Mutating a minibinder against a DUF3828 protein

A glutamine on an acidic loop is the landmark of this site, and the starting binder meets it with both packing and hydrogen bonds. It belongs to our target, a DUF3828 domain-containing protein from Novosphingobium.

Target sequence: MKGLLPLGLLLATTPAFAADREIEQAVDAVYAPYFADIDDLEATPPAWEQPVYSRGLTDLIARWRETVPVDEVDALSDSDWLCQCQDWDASTFSTEVVDSRIKADTATARVLITIFPGAQRTARFAFVREDGVWKVDDLVTPEMPEGLRRAVTAAIDGDAN

Starting minibinder, 93 residues: MKEEYKKLRKKFDKFKNDPNRGIPEGGPLPGIIEKVDELLDEFEKAETVEDLEKVYKKVQDIYEPLLKSGPGPKLAKFLKEFLDTIKKIIEEA

Folding the sequences together gives this model.
């Protein structure tokens, strides 16, 4: 009867919960524009214009935008990669962080996105912390299985044709 | 002009009636789709360059905000084709 104290009390620690909260807040910030959708389309800018990306990803997206003729929609921009959708219902839009992990100034998260009742999408985020703020550094979706960075780079290279 | 209308109408109706498009009633796109449907009818009825310029402006007024917004990038792609079609007809008139 001189066994270890129940380790279960130590396994119910707050550090894992705190990490989830920080990442939940980061995801909420990424999707904040999708809760505020209104009749005026200009209320929600396109995914690639959202101020949520790391410096490196922001620069990569900007290079891609330089390759797209003004007034055109290319193959990468014909879907919103944050919601993976053509449209959503702001009144029922929601996100859920299924799991997350923080390691120093980087983090990952798997997110479920409900764009309207019965319509759910999944995404895996890579975050980096820049100036105290978690920024999207990459995004993996079923349509971009190797990530947004790879998809954007491929789009830049394909425009040379 | 009737051939250009039929081409645009066929593409639009395919998009509008696609059961997999996933457009909720609570979002902005149903109202916009209804407006574009009406503009295609106006395009069909257009008889003068001035009629076409009026349709062009109305389509442009939908296209530019949509292009700068999150919703409906496939619809924006169609609207660009619609604008280019009208412009080509005007330039050849």
């Amino acid at each position: 009867m001189k066994g270890l104290l129940p380790l279960g009390l130590l396994l119910a620690t707050t550090p894992a919960f705190a990490a989830d909260r920080e990442i939940e807040q980061a995801v909420d910030a990424v999707y904040a524009p999708y809760f505020a959708d209104i009749d005026d389309l200009e209320a929600t800018p396109p995914a690639w214009e959202q101020p949520v990306y790391s410096r490196g990803l922001t620069d990569l997206i900007a290079r891609w935008r330089e390759t797209v003729p003004v007034d055109e929609v290319d193959a990468l921009s014909d879907s919103d990669w944050l919601c993976q959708c053509q449209d959503w219902d702001a009144s029922t839009f929601s996100t859920e962080v299924v799991d997350s992990r923080i390691k120093a100034d980087t983090a990952t998260a798997r997110v479920l996105i409900t764009i309207f009742p019965g319509a759910q999408r999944t995404a895996r985020f890579a975050f980096v912390r820049e100036d105290g703020v978690w920024k999207v550094d990459d995004l993996v979706t079923p349509e971009m299985p190797e990530g947004l960075r790879r998809a954007v780079t491929a789009a830049i290279d394909g425009d040379a044709n | 002009m009737k051939e250009e209308y039929k081409k645009l109408r066929k593409k639009f109706d395919k998009f509008k009636n696609d059961p997999n498009r996933g457009i909720p009633e609570g979002g902005p796109l149903p109202g916009i789709i209804e407006k574009v449907d009406e503009l295609l009818d106006e395009f069909e009825k257009a008889e003068t360059v001035e009629d076409l310029e009026k349709v062009y402006k109305k389509v442009q007024d939908i296209y530019e905000p949509l292009l700068k917004s999150g919703p409906g990038p496939k619809l924006a792609k169609f609207l660009k084709e619609f604008l280019d079609t009208i412009k080509k007809i005007i330039e050849e008139a």

Every structure here is predicted, and every effect on binding is computed from those models rather than measured.

The glutamine is the target's Q86. At the start, binder residues G72 and K74 hydrogen-bond to it through their backbones, while L29 and P73 lie against it. Around it the target offers hydrophobic side chains (L41, W88, F116) among many acidic ones (D71, D78, D87, D89). Each step mutates the binder and is compared with the baseline, the best design so far.

Step 1. P71→H replaces a loop proline that rests on the target's L41 and W88. The mutation is predicted to strengthen binding and enters the baseline. Histidine keeps that packing and adds a hydrogen bond to target D87, although binder G70 loses its backbone bond with target T44. A ring with polar nitrogens probably suits a spot where hydrophobic groups border a carboxylate.

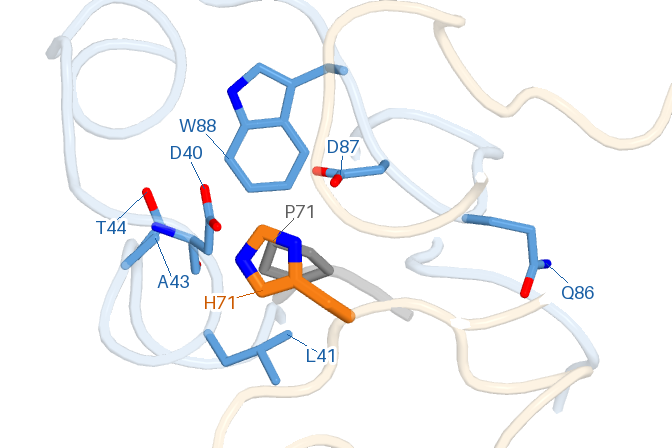
P71→H near target L41, D87 and W88, with the old side chain gray, the new one orange and target residues blue. These views use one predicted model apiece and draw its polar contacts as dashes; only those that persist from model to model count as bonds in the text.

Step 2. K74→R changes a helix 4 lysine that lies against target D78 and bonds through its backbone to Q86. The variant is expected to be a weaker binder, so lysine stays. Arginine retains the backbone bond but gives up the contact with D78. Since the charge is the same, the likely difference is how the broad guanidinium group fits.

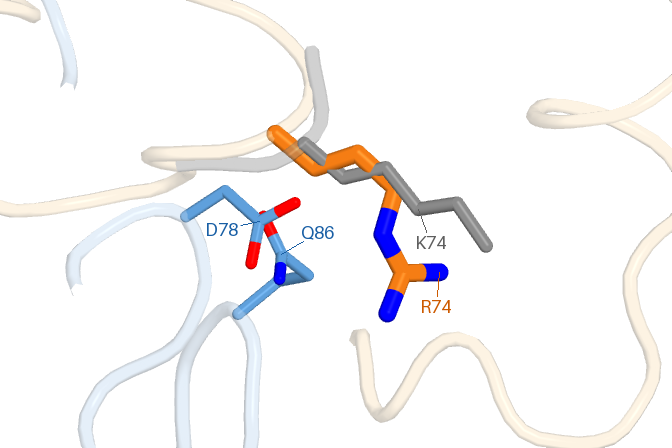
K74→R beside target D78 and Q86.

Step 3. G22→Q adds a side chain to a loop glycine whose backbone hydrogen-bonds with that of target Q86 and D87. The prediction is for stronger binding, and the mutation is kept. In place of those bonds, glutamine lies against target F116 and hydrogen-bonds to R121. Elsewhere, binder L29 gains a backbone bond to target D87, G70 recovers its bond with T44, and K74 forms a salt bridge with D78. The benefit may come from both the longer reach and a resettled interface.

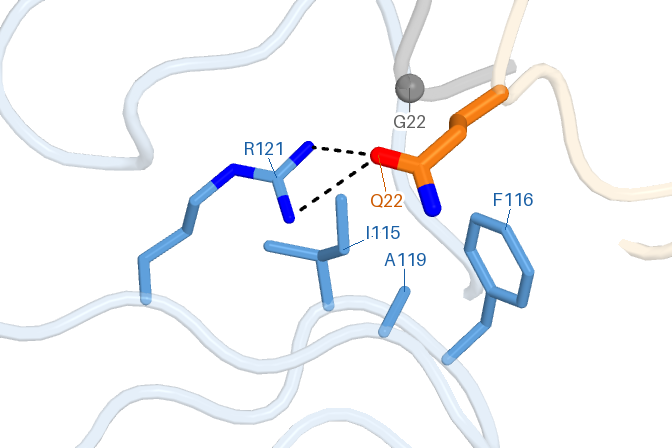
G22→Q with target I115, F116, A119 and R121.

Step 4. S69→D alters a helix 3 serine that touches target L41. This is predicted to weaken binding greatly, and the baseline stands. The binder can no longer be placed reliably, so there are no new contacts to read. Plausibly, a carboxylate is unwelcome beside a leucine on an already acidic surface.

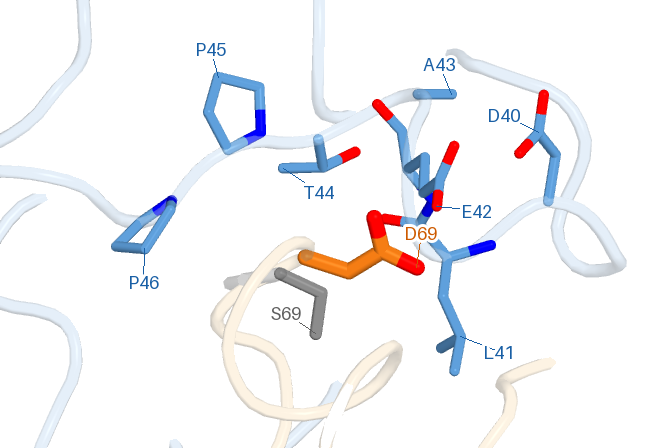
S69→D, overlaid on the baseline pose, near target D40, L41 and E42.

Step 5. L29→R replaces a helix 2 leucine that packs against target D87 and bonds to it through the backbone. A much weaker binder is expected, and leucine is retained. The model finds no dependable arrangement for the complex. Although a positive charge looks attractive near aspartate, the long side chain may disturb the close fit or the binder's own packing.

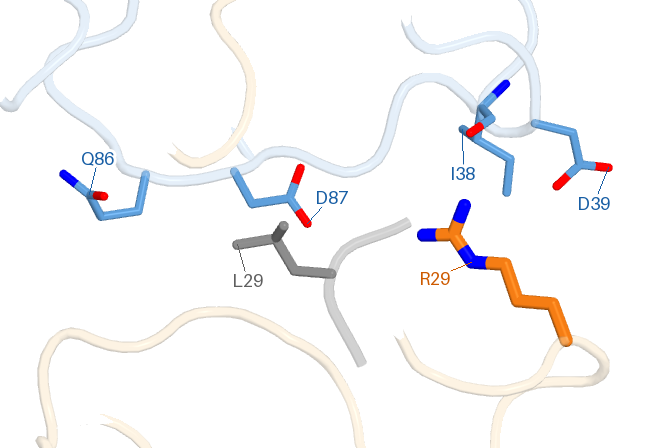
L29→R, overlaid on the baseline pose, near target I38, D39, Q86 and D87.

Step 6. S69→V + K80→N changes the serine next to target L41 and a helix 4 lysine that forms a salt bridge with target D71. Together they are predicted to weaken binding sharply, and neither is kept. Valine still meets L41, but asparagine only grazes the target's D71 and E72. Losing the salt bridge is a plausible cost, though this step alone cannot divide the blame.

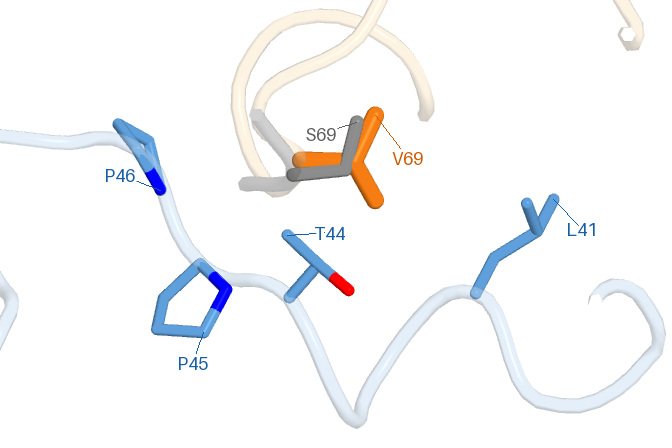
The S69→V mutation of the pair, with target L41, T44, P45 and P46.

Step 7. S69→V now appears alone, at the same serine beside target L41. It is expected to give a weaker binder and is set aside. Valine maintains the L41 contact, so the contacts do not explain the decline. Taken with the aspartate result, it suggests a preference for a small, neutral, polar residue. The drop is smaller than in step 6, implying that K80→N added a cost there.

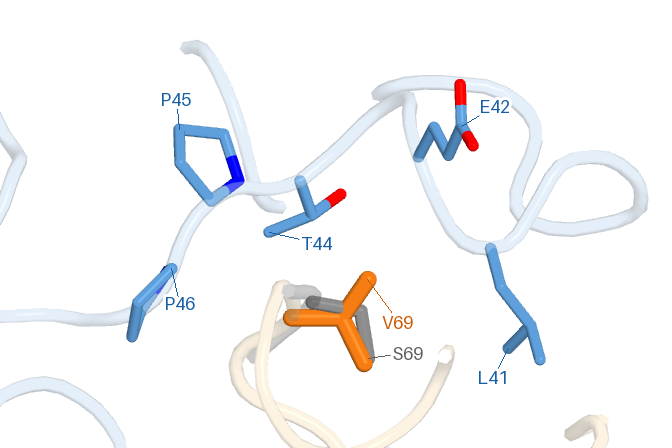
S69→V alone, with target L41, E42 and T44.

Step 8. P24→F exchanges a loop proline nestled against target D87, W88, D89 and F116. Binding is predicted to weaken, so proline remains. Phenylalanine reaches all of these except D87. Binder P28 also loses its packing on D87, and L29 and G70 lose their backbone bonds to the target. Proline's compact, rigid ring probably holds the loop in a shape that seats its neighbours.

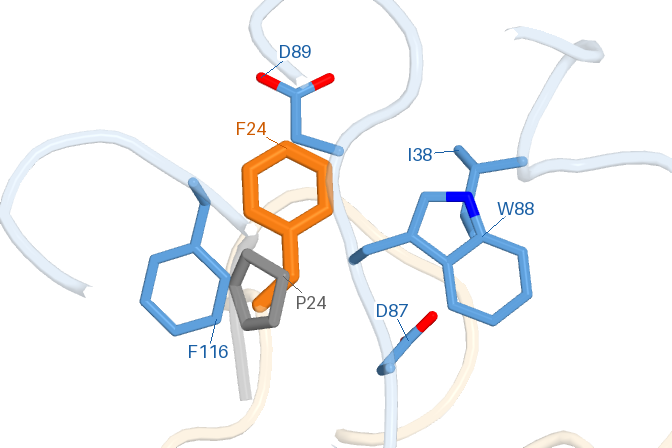
P24→F among target D87, W88, D89 and F116.

Step 9. R21→N + G26→A changes two loop residues: an arginine with no consistent target contact, and a glycine that just brushes target I38 and D89. The result is expected to be a stronger binder and becomes the baseline. Asparagine settles against target Q86 and alanine against D89, while binder K74 loses its salt bridge with D78. These modest side chains may fill gaps along the loop, but neither is tested alone.

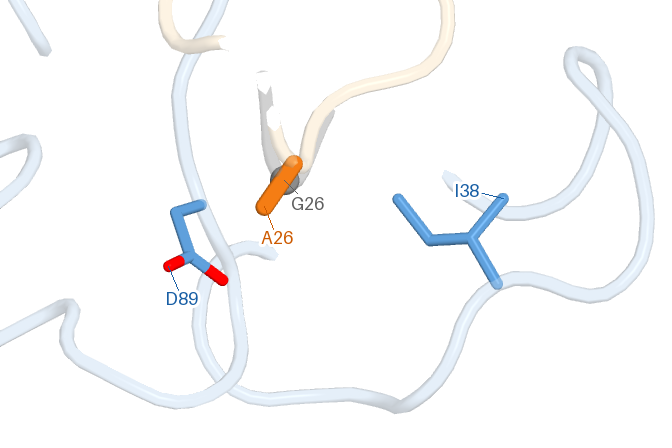
The G26→A mutation of the pair, beside target I38 and D89.

Step 10. A26→L + L66→N replaces that alanine on target D89 and a helix 3 leucine on target L41. The pair is predicted to weaken binding severely and is discarded. No trustworthy pose emerges. Leucine may crowd the loop, asparagine may remove hydrophobic cover from L41, or both may contribute.

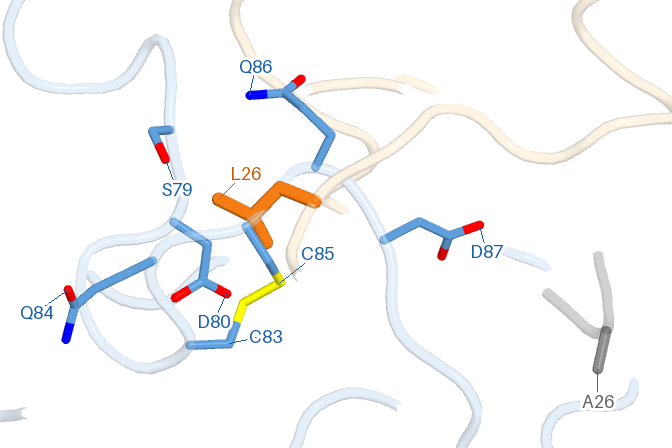
The A26→L mutation of the pair, overlaid on the baseline pose, with target C85, Q86 and D87.

Step 11. P28→V changes a helix 2 proline in contact with target L41 and D87. Predicted binding strengthens, and valine is carried forward. It packs against the target's I38 and L41, and its backbone now hydrogen-bonds to D87. Valine has the amide hydrogen that proline lacks, so the likely gain is a new backbone donor combined with a hydrophobic side chain.

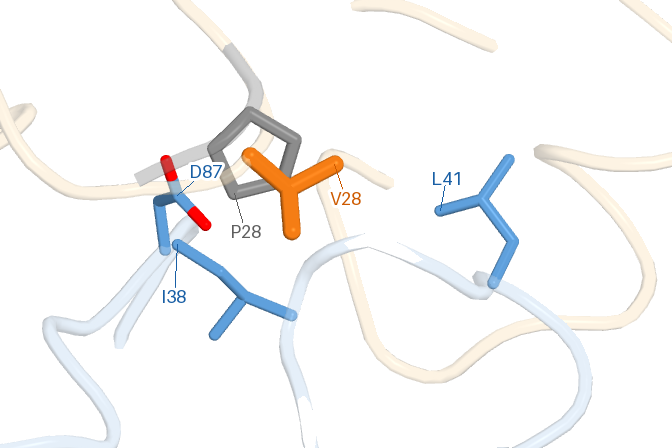
P28→V with target I38, L41 and D87.

Step 12. H71→E + L75→E alters the histidine that touches target L41 and W88 and bonds to D87, along with a helix 4 leucine that scarcely reaches Q86. This variant is expected to be a far weaker binder, and the baseline is unchanged. Its placement on the target is uncertain. Added negative charge could repel the acidic surface, and replacing leucine could unsettle the binder's fold; the effects cannot be separated.

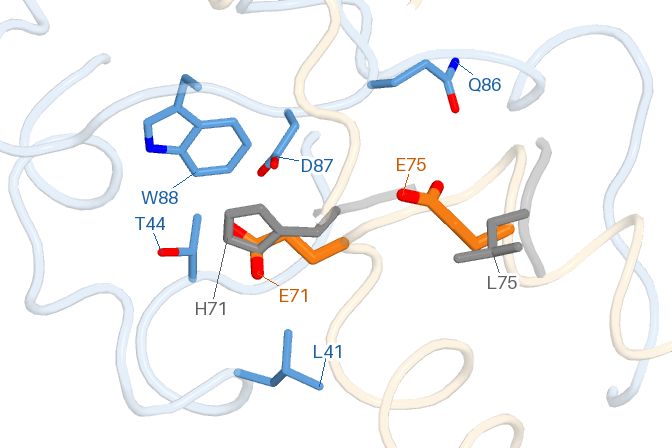
H71→E + L75→E, overlaid on the baseline pose, near target L41, Q86, D87 and W88.

Step 13. Y63→F removes the hydroxyl from a helix 3 tyrosine that hydrogen-bonds to the backbone of target D71. The mutation is predicted to weaken binding greatly, so tyrosine stays. The binder adopts a different pose, with phenylalanine against target L41. Since the side chains differ only by the hydroxyl, its bond probably helps set the binder's orientation.

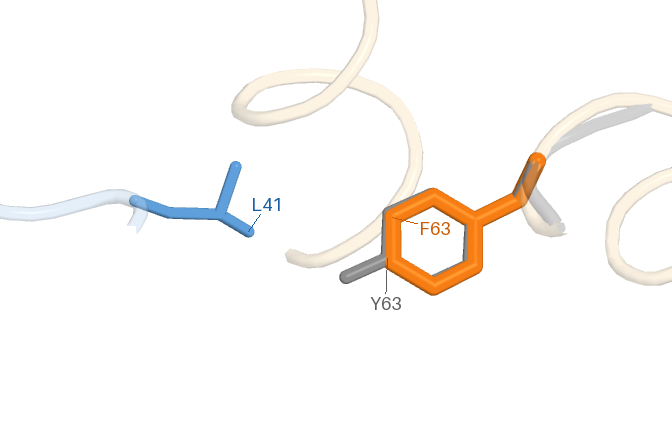
Y63→F near target L41, with the baseline binder overlaid on the variant's pose.

Step 14. L29→F returns to the leucine that now lies against target Q86 and D87, with a backbone bond to D87. A much weaker binder is expected, and the mutation is dropped. Phenylalanine preserves the local contacts, but binder H71 leaves target L41 and its bond with D87, engaging T44 as binder G70 lets go of it. As with arginine, a larger side chain seems to fit poorly here, and its effects can appear far along the chain.

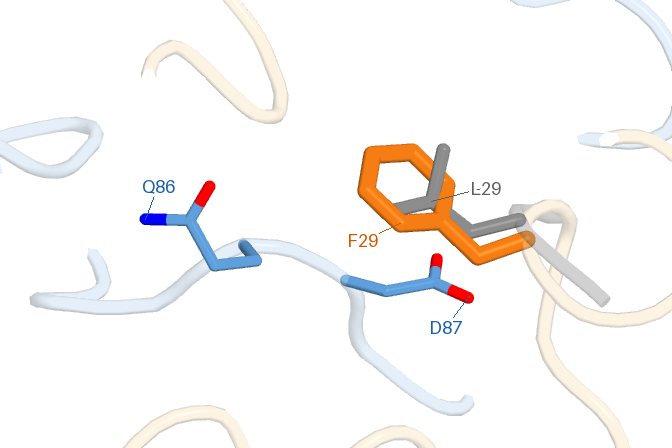
L29→F beside target Q86 and D87.

Step 15. N20→E replaces a loop asparagine that has no lasting contact with the target. It is predicted to strengthen binding and joins the baseline. Glutamate makes no lasting contact either, yet binder P65, L67 and K68 now meet target L41, V73 and E42, respectively, while G70 loses its bond with T44. The effect appears indirect, and the contacts do not reveal how it arises.

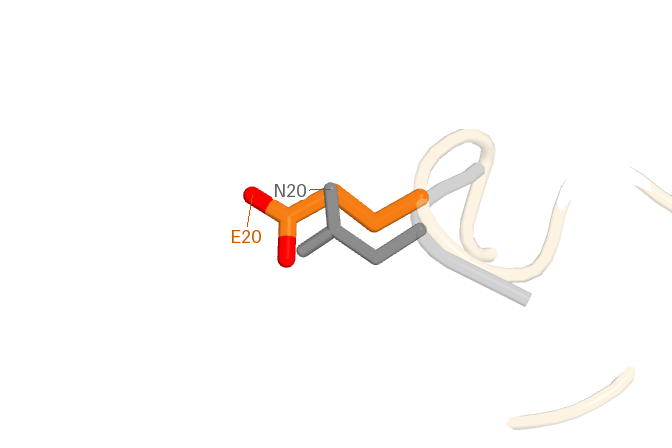
N20→E, with no target residue near enough to be drawn.

Step 16. G70→K changes a loop glycine that only skims target P46, W48 and D80. The prediction is a far weaker binder, so glycine is kept. Lysine lies against target Y34, T44, P45, P46 and W88 and bonds to the backbones of T44 and P45, while binder K68 parts from E42. These added contacts do not account for the outcome. The loop may need glycine's backbone freedom, or partly burying a charge may cost more than it returns.

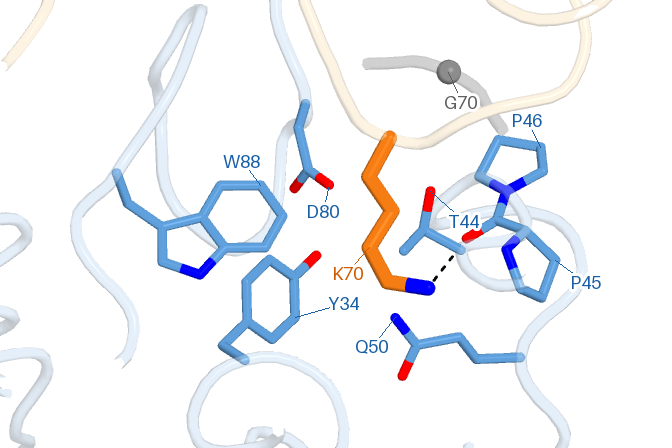
G70→K among target Y34, T44, P45, P46 and W88.

Step 17. K74→H revisits the lysine that packs against target D78 and Q86 and bonds through its backbone to Q86. Predicted binding is essentially unchanged, and the baseline keeps lysine. Histidine holds the Q86 contacts and hydrogen-bonds to both the side chain and backbone of D78, though binder K68 loses target E42. Set beside arginine, this suggests that reaching D78 matters more than carrying a positive charge.

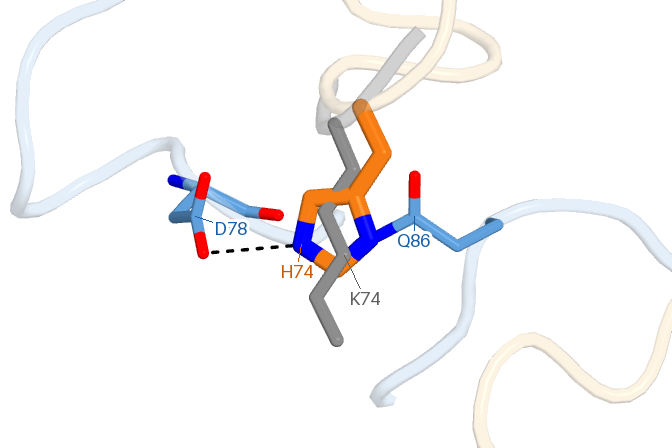
K74→H beside target D78 and Q86.

Step 18. P24→L puts an aliphatic side chain in place of the proline on target D87, W88, D89 and F116. The variant is expected to be a much weaker binder and is not adopted. Like phenylalanine, leucine loses D87. Binder N21 and L29 also come away from target Q86, and Q22 loses its bond to R121, again pointing to proline as a support for the loop.

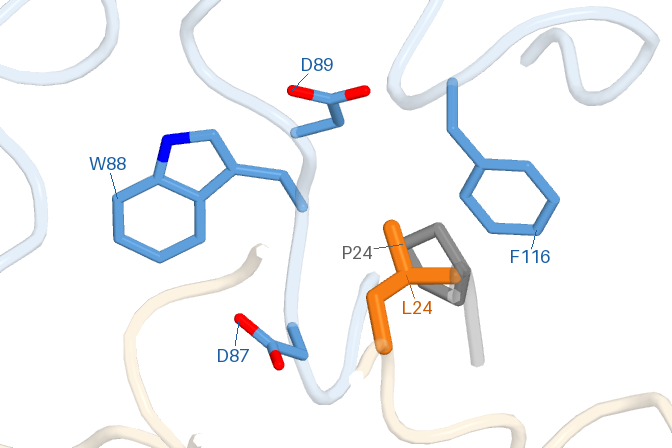
P24→L among target D87, W88, D89 and F116.

The best design is the baseline reached in step 15, carrying N20→E + R21→N + G22→Q + G26→A + P28→V + P71→H. It is expected to be a far stronger binder than the starting design, and its interface is modelled with confidence.

Final sequence: MKEEYKKLRKKFDKFKNDPENQIPEAGVLPGIIEKVDELLDEFEKAETVEDLEKVYKKVQDIYEPLLKSGHGPKLAKFLKEFLDTIKKIIEEA

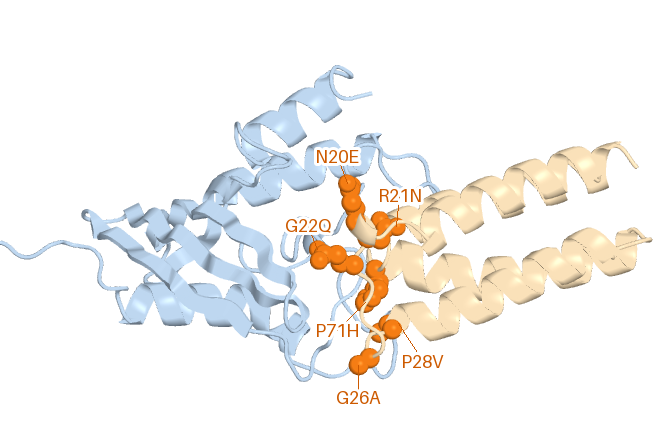
The final complex, with the target pale blue, the binder pale orange and side chains that differ from the start as orange spheres.

The predictions favor a binder that surrounds the target's Q86, D87 and W88 with closely fitting side chains and hydrogen bonds. The backbones of binder V28 and L29 bond to D87, those of G72 and K74 bond to Q86, and H71 combines ring packing with a bond to D87. Valine at binder position 28 also covers the target's hydrophobic I38 and L41. In the preceding loop, the models prefer a rigid proline at 24 and a glutamine at 22 that reaches target F116 and R121. Binder N21 and A26 are supported only as a pair, and E20 seems to act indirectly.

Along helices 3 and 4 and their connecting loop, the predictions favor the tyrosine hydroxyl at binder position 63, serine at 69, glycine at 70, and lysine or histidine at 74 to meet target D78. Lysine at 80 also seems worth keeping, although it is not a steady contact in the final model. They disfavor larger side chains at 24, 29 and 70, aspartate or valine at 69, arginine at 74, and paired glutamates at 71 and 75. Despite the site's acidity, no mutation to lysine or arginine improves predicted binding, so shape and hydrogen-bond geometry appear to be better guides than charge alone.